A minibinder against a four helix bundle protein

The binder covers a helical face of a four helix bundle protein from Candidatus Magasanikbacteria. Aliphatic side chains, a tryptophan and a tyrosine form a nonpolar patch there, bordered by charged residues.

Target sequence: MQDYHNLKLWKESLEFVKLVYRLVKMFPADEMYGLTSQLRRAAVSVMANVVEGRGKKTDKDFLKFLYISNGSLNECQCYFELAKELDYISEKQFDFIYKKSKEVGFLLYKLINSLSLQGQ

Starting binder: MSEKDLDFEELIKKLRAAGGDPKKIKKLFSGDKFQEIYKYFGIDEEEFIEFLKDVYKVLEKIAKQ

Predicted complex (target, then binder):
């Protein structure tokens, strides 16, 4: 069901943004204009591209935005790894947020796959 | 917000209408209606304004693609 998949992806991407905003509160204050800012924007980009893509008239245009969303998600995952390496977050905090990012990634993958397989 | 009646698509539309002006954003989103958003996110008004500024910057970048 297209509506179910869109609604679930929307809800999970929004929840992901919320969790990232909570996570970056653990970062040192001197990252305010660095990693904190970059990670927040990458997370917002995951959600924003899903929303913008839904408003497009064709599946082809929608797919373009979903690919950008997925790229932003990969960017978040890189920042999670960096935050762990810098000891800004614990391994437990990393495992939690990384698992959440994979849940969003799976929904993106399913929607991209579904739209890519449209019939003639 | 517990019913997930909040429409973030409508929120984004209002944000675009404000044109990124912090005073307009604060004015548009300071009513009782938006207290549910603060509760849903578990954040205060200041943090919500920062979130909206981030959203606007991302939307600006999307528009220039």
């Amino acid at each position: 069901m297209q509506d179910y998949h869109n609604l679930k992806l929307w809800k999970e991407s929004l929840e992901f943004v919320k969790l990232v905003y909570r996570l970056v509160k653990m970062f040192p204050a001197d990252e305010m204009y660095g990693l904190t800012s970059q990670l927040r924007r990458a997370a917002v980009s995951v959600m924003a591209n899903v929303v913008e893509g839904r408003g497009k008239k064709t599946d082809k245009d929608f797919l373009k935005f979903l690919y950008i969303s997925n790229g932003s998600l990969n960017e978040c995952q890189c920042y999670f790894e960096l935050a762990k390496e810098l000891d800004y977050i614990s391994e437990k905090q990393f495992d939690f947020i990384y698992k959440k990012s994979k849940e969003v990634g799976f929904l993106l993958y399913k929607l991209i796959n579904s739209l890519s397989l449209q019939g003639q | 917000m517990s019913e997930k009646d909040l429409d973030f698509e409508e929120l984004i539309k209002k944000l675009r209408a404000a044109g990124g002006d912090p005073k307009k954003i604060k004015k548009l989103f300071s009513g009782d209606k938006f207290q549910e958003i603060y509760k849903y996110f578990g954040i205060d008004e200041e943090e919500f304004i920062e979130f909206l500024k981030d959203v606007y910057k991302v939307l600006e970048k999307i528009a220039k693609q």

All structures and outcomes here are computed predictions, and real binding may differ.

At the start, the binder's fourth helix lays F51, V55, V58 and I62 along the target, around its V44, M47 and A48, while binder F8 meets target W10 and L14. Every swap is in the binder, and each mutant is compared with the template, the best design up to that point.

1. I12->M/F41->Y/K57->A/I62->M comes out ahead in the prediction and becomes the template. Binder A57 rests against target R41, where lysine had brought a like charge close, and M12 settles onto target V51, which isoleucine only grazed. Binder Y41 and M62 keep their predecessors' partners, although binder E9 loses a salt bridge to target R54. Less repulsion and fuller packing may both help, but no swap is tested alone.

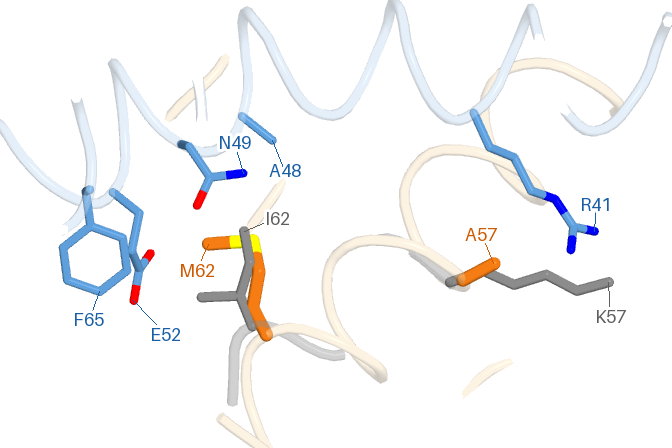
I62->M and K57->A beside target R41, A48, N49, E52 and F65, with old side chains gray, new ones orange and target residues blue. Each close-up shows one of several predicted models, with close polar atoms joined by dashes; some don't hold up in repeat predictions, and the text doesn't count them.

2. With R16->L/E50->R, predicted binding is reduced. Leucine cannot keep the salt bridge from binder R16 to target E52, and the new R50 places a positive charge beside target R40. Either electrostatic change could account for the loss.

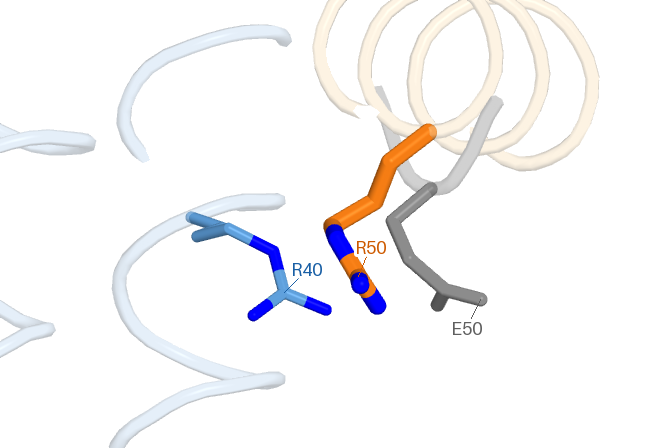
E50->R beside target R40.

3. Predicted affinity falls sharply for R16->S/D54->E, and the binder has no reliable placement. In the template, D54 hydrogen bonds to target Y21 and forms salt bridges with target R40 and R41. Glutamate keeps the charge but may be too long for this arrangement, while serine removes the partner of target E52.

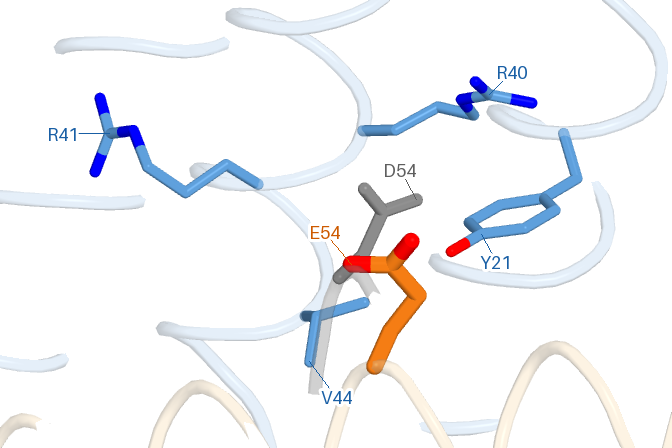
D54->E among target Y21, R40, R41 and V44.

4. E47->M/D54->S comes out far behind in the prediction, with no dependable binding mode. Methionine removes the charge that paired with target K25, and serine the one facing target R40 and R41. This basic edge probably needs acidic partners.

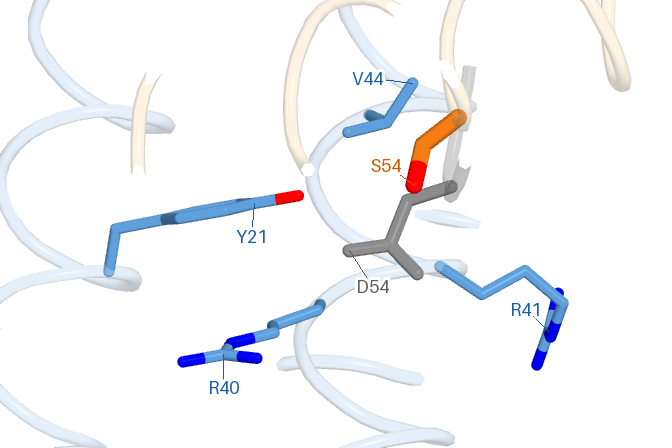
D54->S with target Y21, R40, R41 and V44.

5. For D54->W/A57->E, predicted binding is greatly reduced, and the binder's position becomes uncertain. Tryptophan puts a bulky, uncharged ring where aspartate joined target Y21, R40 and R41. A new acid at binder position 57, near target R41, apparently cannot compensate.

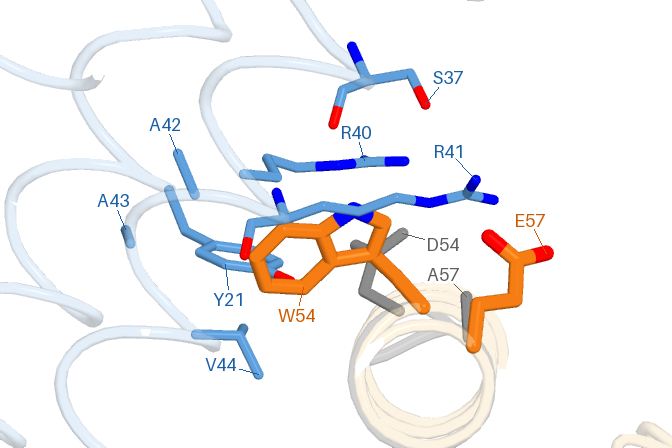
D54->W and A57->E laid onto the template's pose, near target Y21, R40, R41 and V44.

6. Predicted affinity rises sharply with G19->K/I43->L, and both swaps enter the template. Binder L43 reaches from a loop to target Y21, whereas isoleucine made no lasting contact, so leucine's different branching may suit the ring better. Binder E47 also gains packing against target K25, while M62 leaves target F65. Binder K19 has no stable partner, though it could act indirectly.

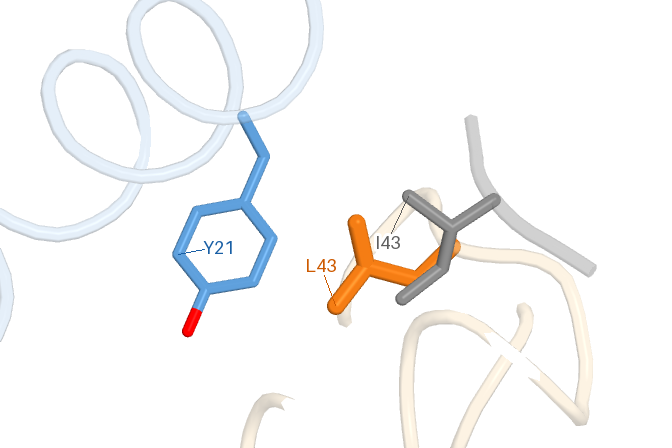
I43->L beside target Y21.

7. E3->V/Y40->F leaves predicted binding essentially unchanged, and neither swap is kept. Neither position holds a consistent contact with the target before or after, which fits the neutral result.

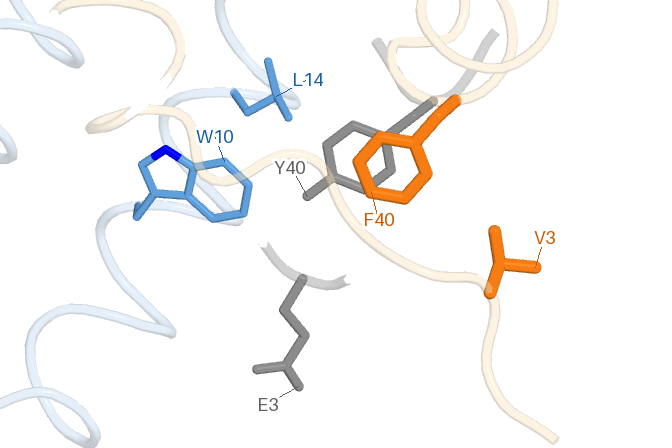
Y40->F and E3->V, with target W10 and L14.

8. The prediction puts E47->Y/V58->I far behind. Binder Y47 still lies against target K25 but cannot form the salt bridge. Binder I58 keeps target S45 and loses target V44 despite being larger than valine. Lost charge pairing and a poorer fit are both plausible causes.

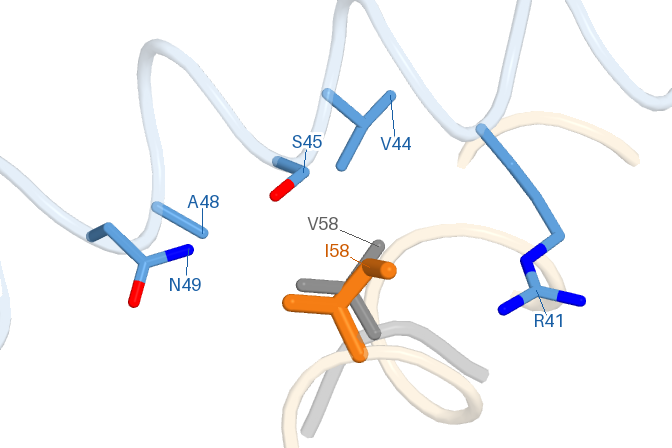
V58->I near target R41, V44, S45, A48 and N49.

9. Predicted binding is much reduced in M12->L/L43->V/E50->Y/F51->Y, and no convincing complex emerges. The template uses M12 against target A48 and V51, L43 against target Y21, and E50 in a salt bridge with target R40. Its F51 sits among target V17, Y21, V44 and M47. With all these altered, the causes cannot be separated.

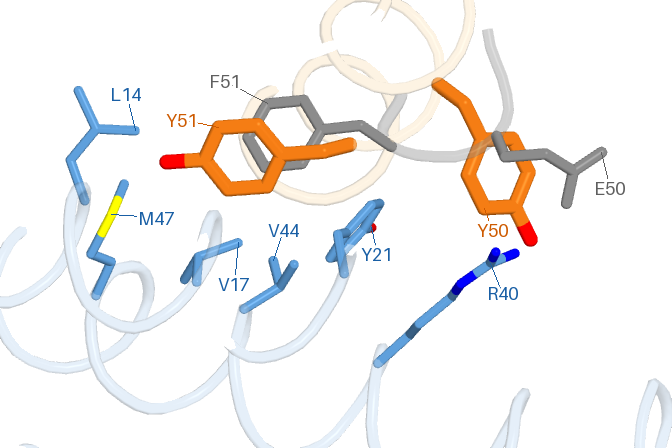
F51->Y and E50->Y near target V17, Y21, R40, V44 and M47.

10. F51->Y/A57->K makes predicted affinity fall steeply, leaving the docking unresolved. Tyrosine adds a hydroxyl at the largely nonpolar site around target V44 and M47, where burial may be costly. Lysine probably restores the repulsion with target R41.

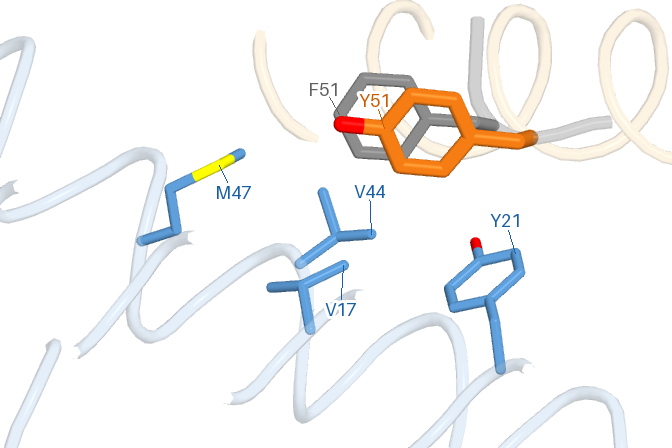
F51->Y among target V17, Y21, V44 and M47.

11. With G31->T/Y40->F, predicted binding is improved, and this mutant becomes the template. Binder F40 now leans on target L14 and makes a backbone hydrogen bond to target K18, although binder F51 loses target V17. Binder T31 has no lasting target contact. Since Y40->F brought no gain in mutant 7, its value may depend on the accompanying swap.

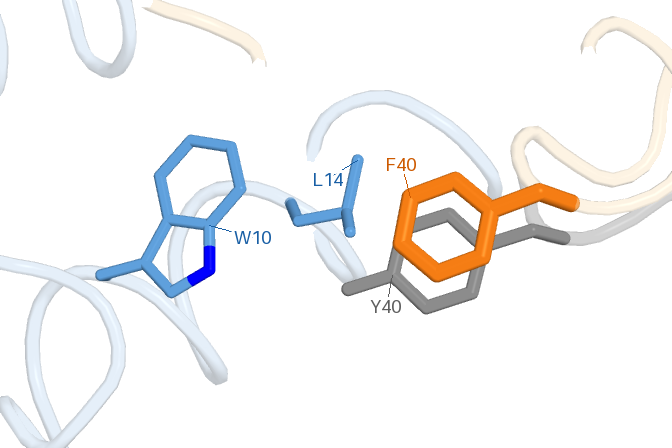
Y40->F near target W10 and L14.

12. K13->Q/E50->K comes out behind in the prediction. Binder position 13 has no regular partner either way, but K50 gives up the salt bridge to target R40 and only brushes target Y21. Binder F40 and L43 also lose their contacts. As in mutant 2, a positive charge at position 50 seems unsuitable.

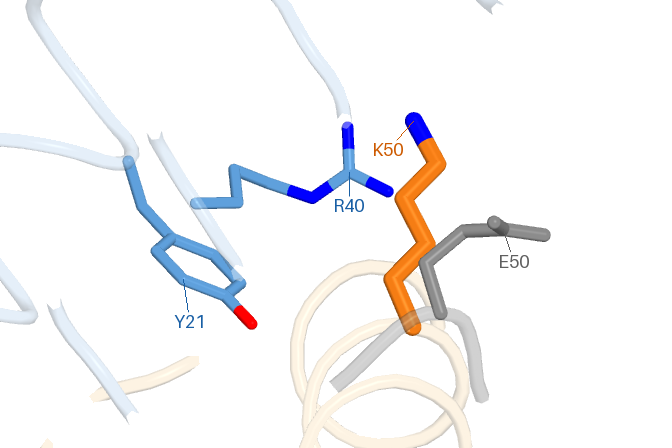
E50->K with target Y21 and R40.

13. Predicted affinity falls a long way with S2->N/Y41->K. Binder Y41 covered target L14, whereas lysine finds no stable partner, and position 2 stays out of the interface. Binder F40 also loses its hydrogen bond to target K18. Removing aromatic cover from target L14 is the likelier cause.

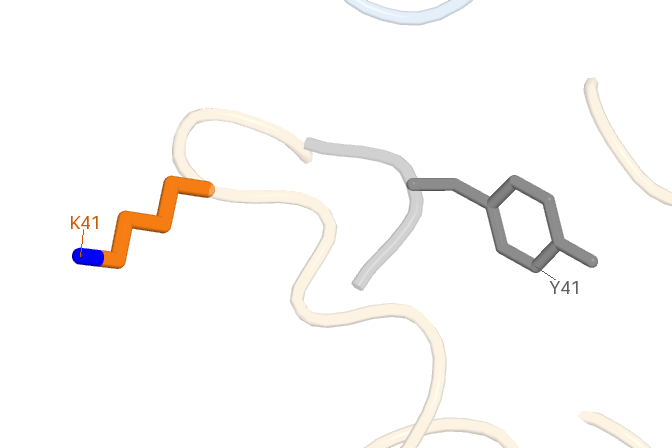
Y41->K, with the old binder laid onto the new pose and no target residue near enough to draw.

14. For E50->Q/D54->E, predicted binding is strongly reduced, and the binder cannot be placed with confidence. Glutamine removes a charge paired with target R40. Glutamate at binder position 54 again accompanies a large loss, suggesting that reach matters as well as charge.

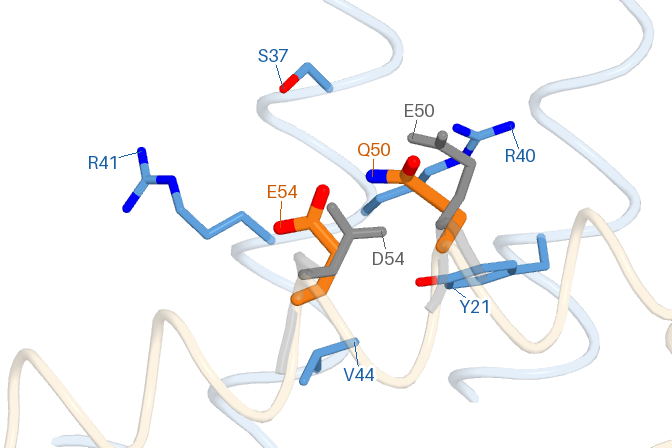
D54->E and E50->Q near target Y21, R40 and R41.

15. F8->Q/E9->I comes out far behind in the prediction, and the binder shifts on the target. Binder Q8 hydrogen bonds to target W10 but lacks the ring's packing against target M47 and A48. Binder I9 loses glutamate's contacts with target Y4 and V51. The new polar bond appears a poor trade for this coverage.

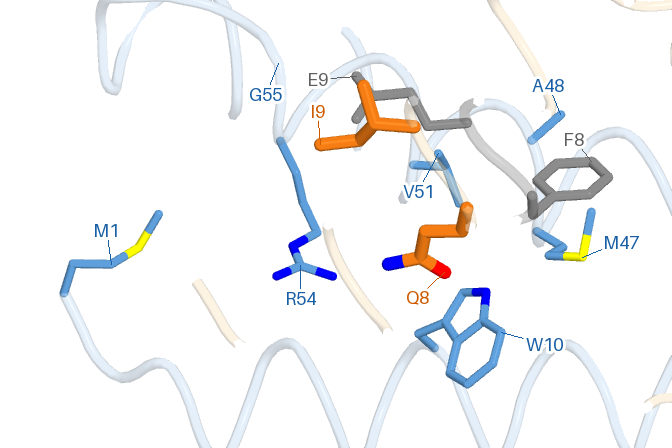
F8->Q and E9->I near target W10, M47, A48 and V51.

16. With F40->Y/F51->Q, predicted affinity falls heavily, and no clear binding geometry remains. Binder position 40 returns to a residue that earlier templates tolerated. Suspicion therefore rests on Q51, a polar amide replacing the ring that sat against target Y21, V44 and M47.

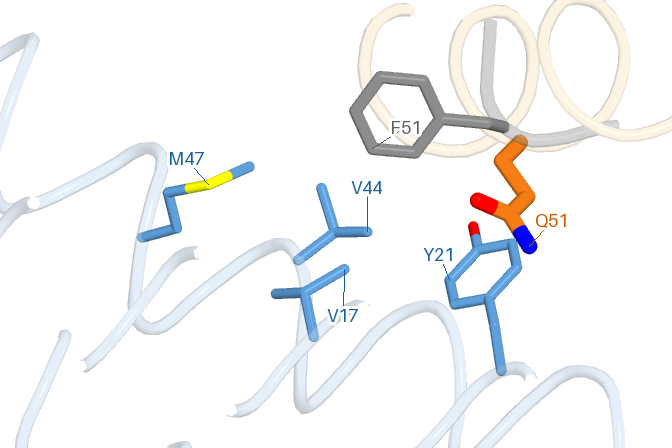
F51->Q laid onto the template's pose, among target V17, Y21, V44 and M47.

17. D7->M/F8->V/F40->E/M62->H greatly reduces predicted binding and yields no trustworthy complex. Binder D7 had hydrogen bonded to target Y4, F8 had covered target W10, F40 had met target L14, and M62 had lain along target A48, N49 and E52. Shrinking a nonpolar side chain and making others polar may all contribute.

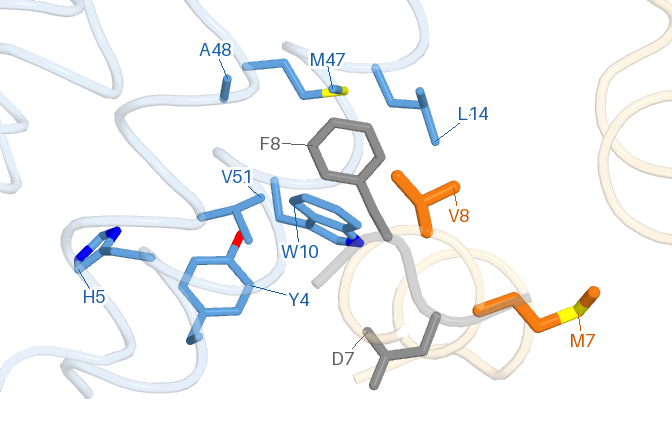
F8->V and D7->M near target Y4, H5, W10, M47 and V51.

18. The prediction leaves F8->L/F51->M far behind. Binder L8 gains target L14 but loses target A48 and Y4, while binder M51 touches target V17 and Y21 without reaching V44 or M47. Both remain nonpolar, so aromatic size and shape probably matter at one site or both.

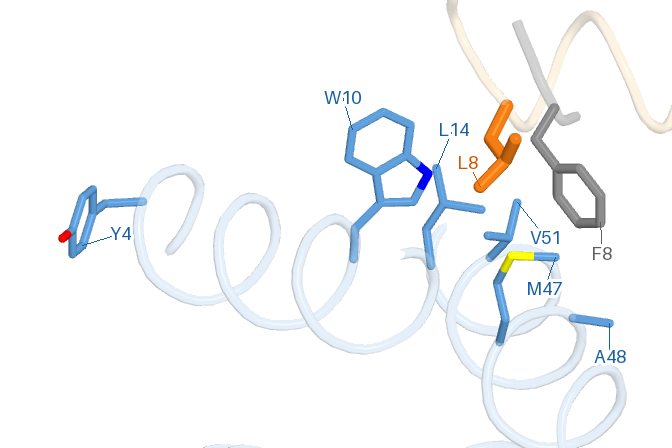
F8->L among target Y4, W10, L14, M47, A48 and V51.

19. Predicted affinity falls sharply for L43->W/D54->Y, with no settled placement of the binder. Both original side chains met target Y21, and larger rings may crowd it. Tyrosine also lacks the charge that paired with target R40 and R41.

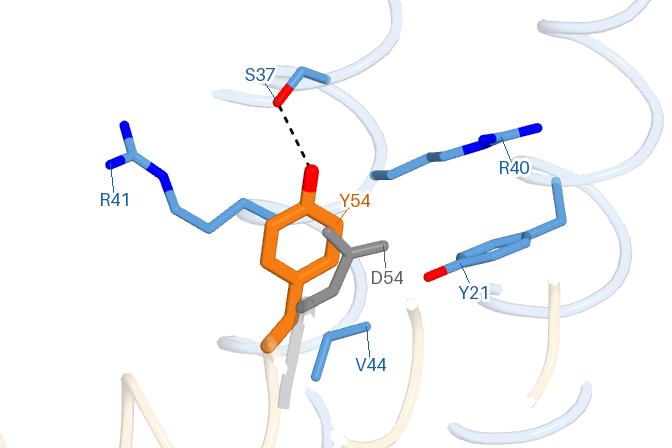
D54->Y near target Y21, R40, R41 and V44.

The best design is mutant 11, far ahead of the start in the prediction and with a confidently modelled interface. It carries I12->M/G19->K/G31->T/Y40->F/F41->Y/I43->L/K57->A/I62->M.

Final binder: MSEKDLDFEELMKKLRAAKGDPKKIKKLFSTDKFQEIYKFYGLDEEEFIEFLKDVYAVLEKMAKQ

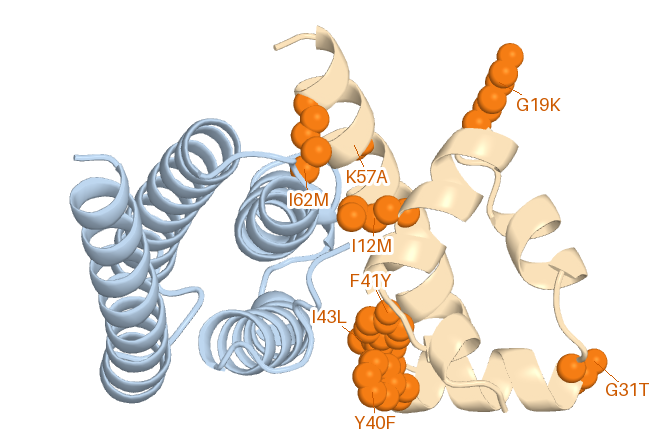
The final complex, with the target pale blue, the binder pale orange and side chains that differ from the start as orange spheres.

The predictions favor a binder that covers the nonpolar patch with closely fitting side chains. Phenylalanine suits binder position 8, against target W10, M47, A48 and V51, and position 51, against target Y21, V44 and M47. Around these, the favored design has aromatic residues at 40 and 41 over target L14, leucine at 43 on target Y21, valines at 55 and 58 on target V44, and methionines at 12 and 62 beside target A48.

At the charged border, they favor aspartate at binder position 54 for target Y21, R40 and R41, glutamates at 47 and 50 for target K25 and R40, a small neutral residue at 57, and arginine at 16 for target E52. They disfavor positive charge at binder positions 41, 50 and 57, polar or aliphatic replacements for F8 and F51, and every tested replacement for D54, even glutamate. Because the swaps always come in groups, each preference is an inference from the overall pattern.